# Mutating a minibinder against a sigma-70 family sigma factor

The target is a sigma-70 family RNA polymerase sigma factor from a Bacteroidales bacterium.

Target sequence: MIKTEIYKLSDEELITLVVKNHPHAMSCIVDRYKGMVFTLSFRILKNQLDAEEAAQDSFIKAFNSISSFRFDCKFSTWLYRICYNNAVSKSRGFKPIQIDVDTKYDLQVDSANALDSLSAKDRAKFLNKAMESLESEESALLTLYYVDGESVSDISSITNLSESNVKVKLHRARKHLYSLLNVLLKEEVSMLL

Starting binder: MSKKEAEEELEKREFEKKSSFLKSEIEKAKKEGKNYTPLLIRLWFTEFIYYDVLLNGYDMFSA

Modelled complex:
Amino acid sequence: MIKTEIYKLSDEELITLVVKNHPHAMSCIVDRYKGMVFTLSFRILKNQLDAEEAAQDSFIKAFNSISSFRFDCKFSTWLYRICYNNAVSKSRGFKPIQIDVDTKYDLQVDSANALDSLSAKDRAKFLNKAMESLESEESALLTLYYVDGESVSDISSITNLSESNVKVKLHRARKHLYSLLNVLLKEEVSMLL
Amino acid sequence: MSKKEAEEELEKREFEKKSSFLKSEIEKAKKEGKNYTPLLIRLWFTEFIYYDVLLNGYDMFSA
Repeated sequence: MIKTEIYKLSDEELITLVVKNHPHAMSCIVDRYKGMVFTLSFRILKNQLDAEEAAQDSFIKAFNSISSFRFDCKFSTWLYRICYNNAVSKSRGFKPIQIDVDTKYDLQVDSANALDSLSAKDRAKFLNKAMESLESEESALLTLYYVDGESVSDISSITNLSESNVKVKLHRARKHLYSLLNVLLKEEVSMLL
Repeated sequence: MSKKEAEEELEKREFEKKSSFLKSEIEKAKKEGKNYTPLLIRLWFTEFIYYDVLLNGYDMFSA
């Protein structure tokens, strides 16, 4: 049971085993969350080496304090709060690449159709570039909501923003993303034609 | 050797160097009865970055 079936256990069951120093349980938790913890760190820090270090530090912090996890929220919410706080603390002084946002609101309507005409690889390329230009908070909120599928309530807990604040910021972040995508796609579409 | 091939070789060398160092430090910590959990996490992430992110182009939008 321990070896091949451990990957079927709930987070709560795995955490119990980690507290008891079960080495395979810890590896399983890392395997489940490494992708999202790295992604969230990268969206905030905008640098792969910094994101790798931050992601590693986040797991180390989480396991050092895992016995204080009280099961009163999802483990993912608790872990992503550690990750978010760690990455934000490291991100001080970062300035995103500036693209003229006022002009981009006029271009927002065209981005959905142009994205649909691209391959999945090319679409991801443009989305990644646009995400790099967003404020760290905006890119993190979009990632938590759209990539991981966290509820507004859980995002509120992760970021320490009110639920109404999360909704407003998600709305604004979506608009900024589409504006950035329009600019990037306009430049690339002229080459694709 | 192309510029792209040179970058891939450098990434491979850095991975092998860092991975070997971490494995050595884990074995040393085990022998000394020290906590090696941080070293395990760093090794697992070194492998994730090289195999999934660098080699396979990990898709941050399907995490």

All structures and mutation effects described here come from computational prediction, and none has been measured.

1. D59N leaves predicted affinity essentially unchanged. This binder loop residue only grazes target A124, whether as an acid or an amide, so its charge seems to matter little here. The starting binder remains the working design.

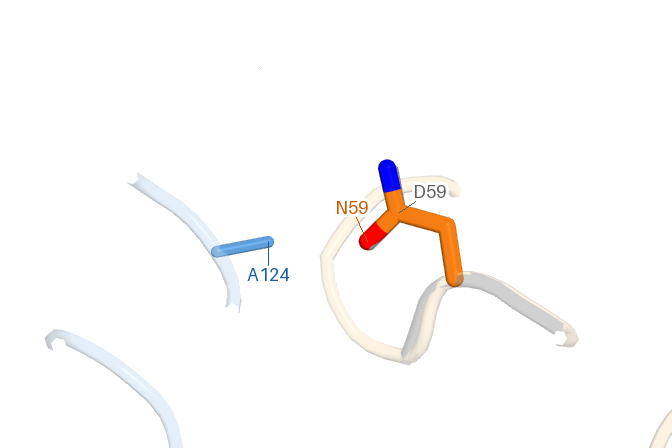
D59N beside target A124, with the old side chain in gray, the new one in orange and the target in blue. Here and below, any dashes link polar atoms that lie close in one sampled model; the description keeps to bonds found in a majority of the models.

2. P38A comes out behind in the prediction and is dropped. In the binder's second helix, proline rests against target I60, whereas the alanine mutant cannot be placed reliably. The ring may supply useful nonpolar surface or help shape the start of the helix.

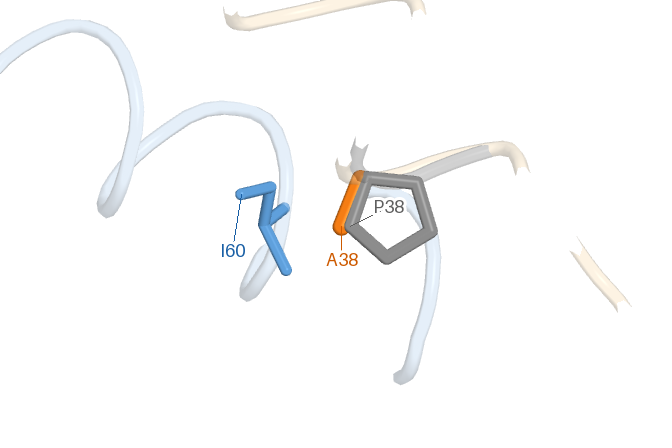
P38A laid onto the earlier design's pose, near target I60.

3. W44D is expected to enhance affinity greatly and gives the new working design. The tryptophan, in helix 2, lay across target M26, S27 and V30, while aspartate hydrogen-bonds to S27. Binder T37 and P38 now reach target F63, and binder I41 trades target Q56 for M26. Removing the bulky ring probably lets this end of the helix settle against the hydrophobic surface.

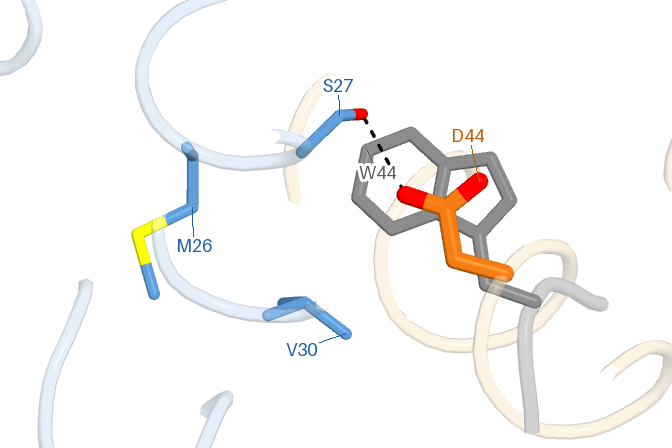
W44D with target M26, S27 and V30.

4. With F48Y, the prediction falls far behind, so phenylalanine stays. Its ring extends from helix 2 over target K34, G35 and F38. Tyrosine keeps K34 and F38 but loses G35, as does binder Y58. Glycine lets a ring approach the target backbone closely, which may leave little room for an added hydroxyl.

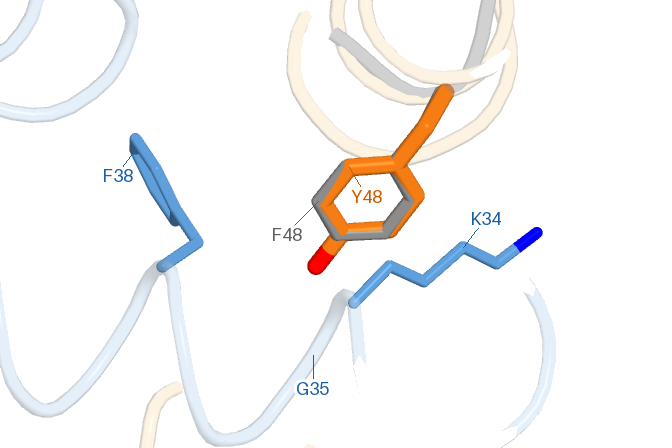
F48Y with target K34, G35 and F38.

5. D52I is expected to reduce affinity sharply and is discarded. The aspartate in helix 2 only brushes target K34, yet the mutant has no dependable binding pose. So faint a contact does not explain the loss, although a negative charge near the lysine may help.

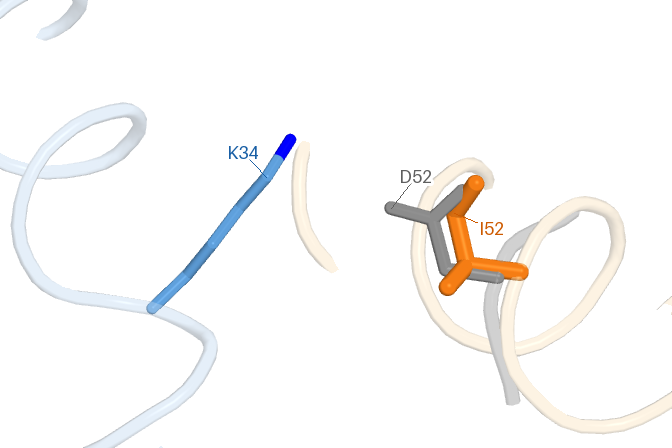
D52I near target K34.

6. I49Y+Y58F+F61L comes out ahead in the prediction, and all three mutations enter the working design. In helix 2, Y49 keeps isoleucine's contacts with target F38 and E52 and adds Q48. In the binder's loop, F58 retains target G35 and gains F38, while L61 holds target L127 and N128 and exchanges M131 for A124. More aromatic surface around F38 is a plausible benefit, but no single mutation can be credited.

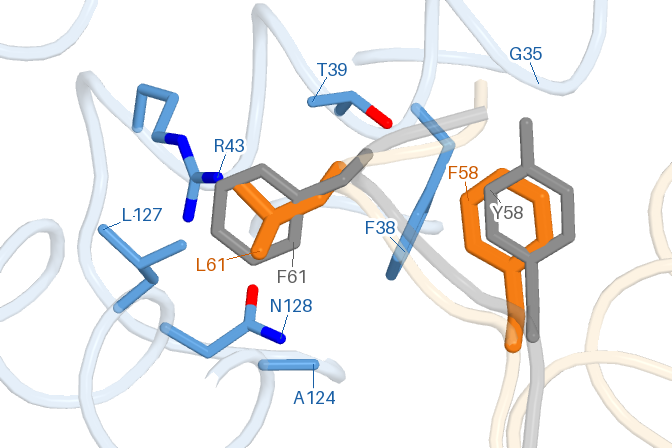
Y58F and F61L with target G35, F38, T39, R43, A124, L127 and N128.

7. A large drop in affinity is expected for I41M, which is not kept. Both side chains reach from helix 2 to target M26, V30, F59, I60 and F63, so the contacts alone say little. Branched isoleucine may fit this hydrophobic patch better than flexible methionine. The mutant also brings binder D44 near target D31, where like charges could repel.

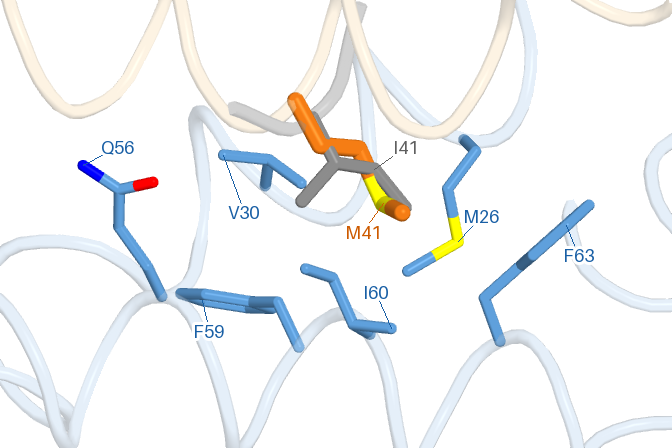
I41M among target M26, V30, Q56, F59, I60 and F63.

8. V53I falls behind in the prediction, and valine is retained. Either residue, late in helix 2, leans on target F38. The extra carbon finds no new partner and may crowd the site, though the contacts show no clear cause.

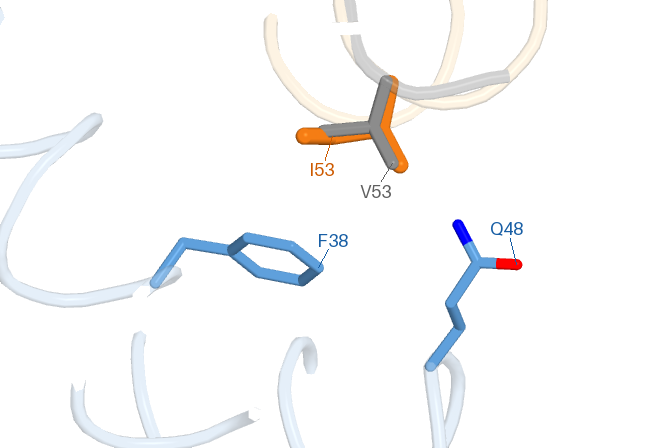
V53I with target F38 and Q48.

9. Y49F comes out about level in the prediction, so the working design keeps tyrosine. Phenylalanine preserves the contacts with target F38, Q48 and E52 and also touches target L49. The hydroxyl appears dispensable as long as the ring remains.

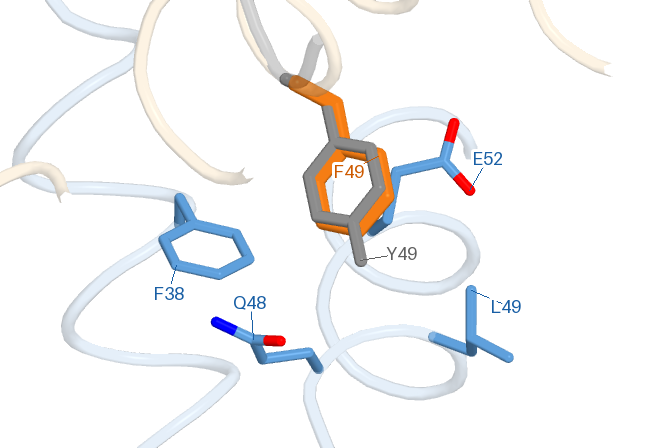
Y49F with target F38, Q48, L49 and E52.

10. F45K is expected to weaken affinity severely and is rejected. Phenylalanine sits in the middle of helix 2, surrounded by target K34, F38, E52, A55, Q56 and F59. With lysine, the binder's position becomes uncertain. Burying a charge at this enclosed site is probably costly, even with E52 nearby.

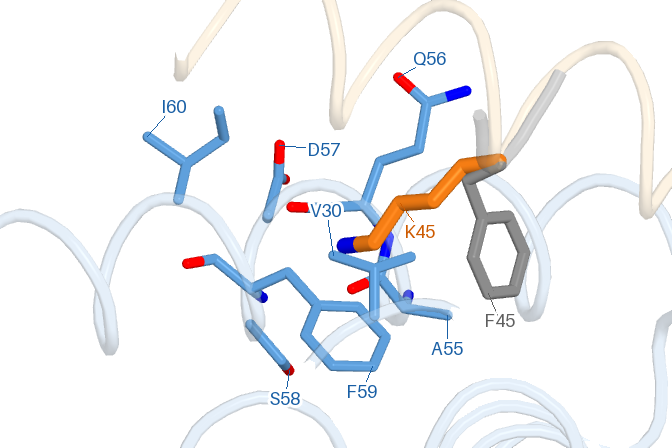
F45K laid onto the earlier design's pose, with target V30 and A55 through I60.

11. F45I moves ahead in the prediction and is carried forward. Isoleucine keeps target Q56 and F59, gives up K34, F38, E52 and A55, and takes over V30 from binder I41. Binder Y49 also gains target L49. The site seems to want a nonpolar side chain, with a compact fit counting for more than a wide reach.

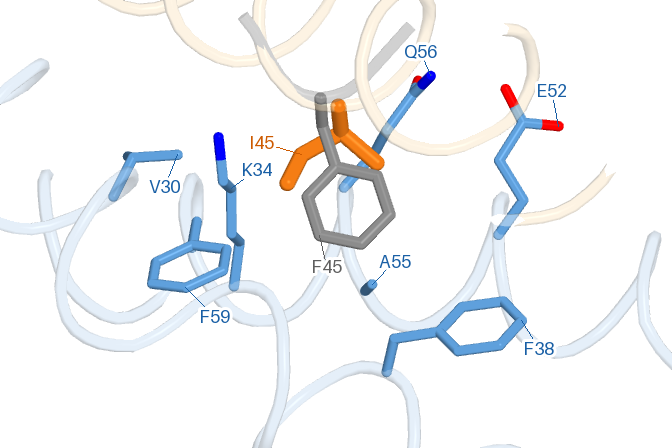
F45I with target V30, K34, F38, E52, A55, Q56 and F59.

12. M60P makes little difference to predicted affinity and is not adopted. Methionine stretches from the binder's loop across target T39, F42 and R43. Proline touches only T39, which binder A63 now meets too. Either the lost contacts contribute little or a stiffer loop makes up for them.

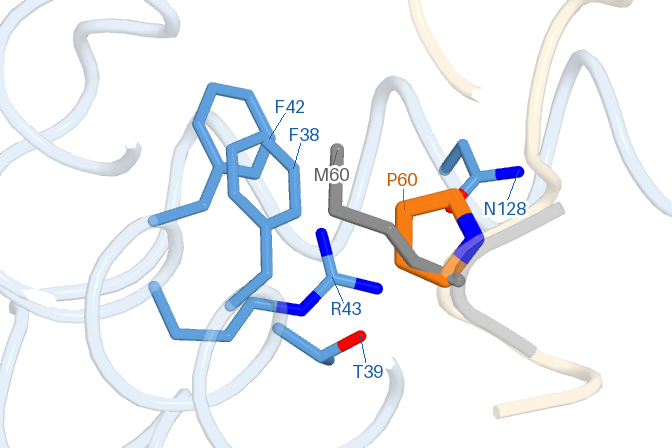
M60P with target F38, T39, F42, R43 and N128.

13. The prediction for T46K is roughly a tie, and threonine stays in helix 2. Its hydrogen bond to target Q56 gives way to a salt bridge between the new lysine and target E52. However, binder K18 in helix 1 loses its own bridge to E52, and binder Y49 loses target L49. One lysine seems simply to displace another.

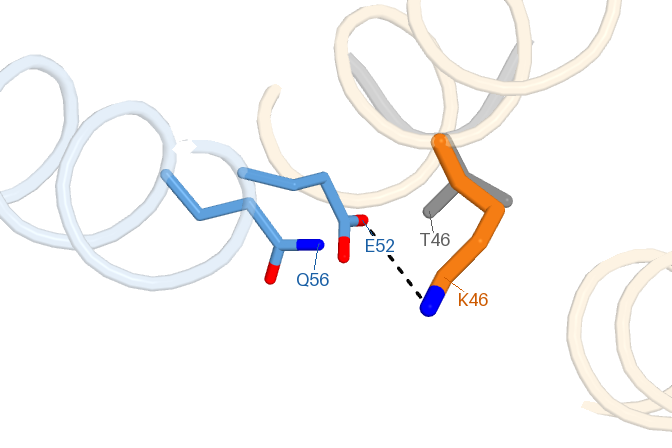
T46K with target E52 and Q56.

14. Y49K comes out far behind in the prediction and is set aside. Tyrosine covered target F38, Q48, L49 and E52, but lysine finds no lasting partner, and the binder shifts. Binder I45, V53 and F58 lose target V30, F38 and G35, respectively. New contacts, including a salt bridge from binder D44 to target K34, evidently fail to compensate. The ring at position 49 likely helps anchor the helix.

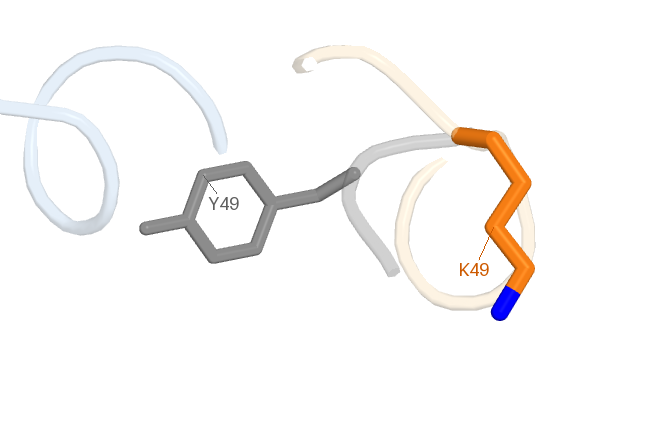
Y49K with the old binder laid onto the new pose, and no target residue close enough to be drawn.

15. F48Y+D59G+A63F is expected to reduce affinity, and none of its mutations is kept. Y48 retains target K34, G35 and F38, but binder F58 moves from G35 to T39. G59 forfeits the hydrogen bond that aspartate now makes with target N128. At the binder's tail, F63 reaches target L127, M131 and Y146, whereas alanine touched M36. These effects cannot be separated within this mutant.

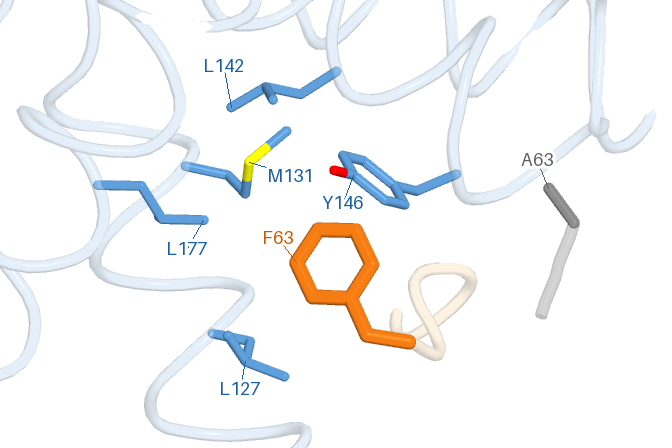
A63F with the old binder laid onto the new pose, near target L127, M131, L142, Y146 and L177.

16. F48Y alone, now on the current working design, trails in the prediction and is dropped. Binder residues 48 and 58 both lose target G35, and F58 moves toward T39 and F42. Binder D59 and L61 let go of target N128, while binder M60 picks it up. Position 58 leaves G35 in every mutant carrying Y48, suggesting that the hydroxyl disturbs the loop. This mutation could by itself account for the loss in mutant 15.

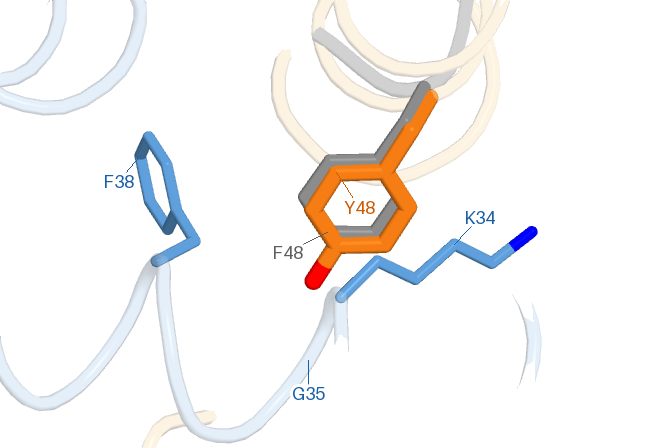
F48Y beside target K34, G35 and F38.

17. For F48H, a large reduction in affinity is expected, and phenylalanine again stays. The smaller, more polar ring touches only target K34, abandoning G35 and F38. The salt bridge from binder R42 to target D57 also disappears. Together with the tyrosine results, this suggests a site suited to a fully nonpolar ring.

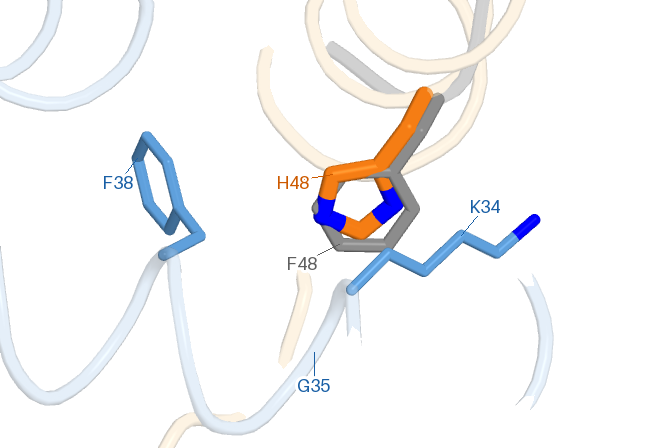
F48H with target K34, G35 and F38.

The best design overall is mutant 11, which carries W44D+F45I+I49Y+Y58F+F61L. It has a confidently modelled interface and comes out far ahead of the starting binder in the prediction.

Final binder: MSKKEAEEELEKREFEKKSSFLKSEIEKAKKEGKNYTPLLIRLDITEFYYYDVLLNGFDMLSA

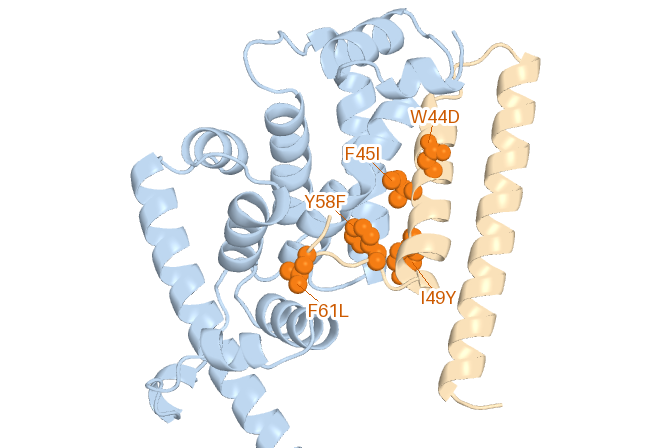
The whole final complex, with the target in pale blue, the binder in pale orange and the side chains that differ from the start as orange spheres.

The predictions favor a binder whose second helix presents closely fitted nonpolar side chains to two target patches. At the patch formed by target M26, V30, F59, I60 and F63, they favor isoleucine at binder positions 41 and 45 and proline at 38. Beside it, position 44 does much better with a small aspartate bonding to target S27 than with tryptophan. Around target G35 and F38, they favor phenylalanine at binder position 48, tyrosine or phenylalanine at 49, and valine at 53, with aspartate retained at 52.

Polar contacts border these patches: binder K18 with target E52, binder R42 with target Q56 and D57, and binder T46 with target Q56. The binder's loop adds F58 near target G35 and F38 and L61 near target L127, though their individual value is unresolved. Positions 46, 59 and 60 tolerate the single substitutions tried. The predictions argue most strongly against lysine at 45 or 49, a polar ring at 48, methionine at 41 and isoleucine at 52.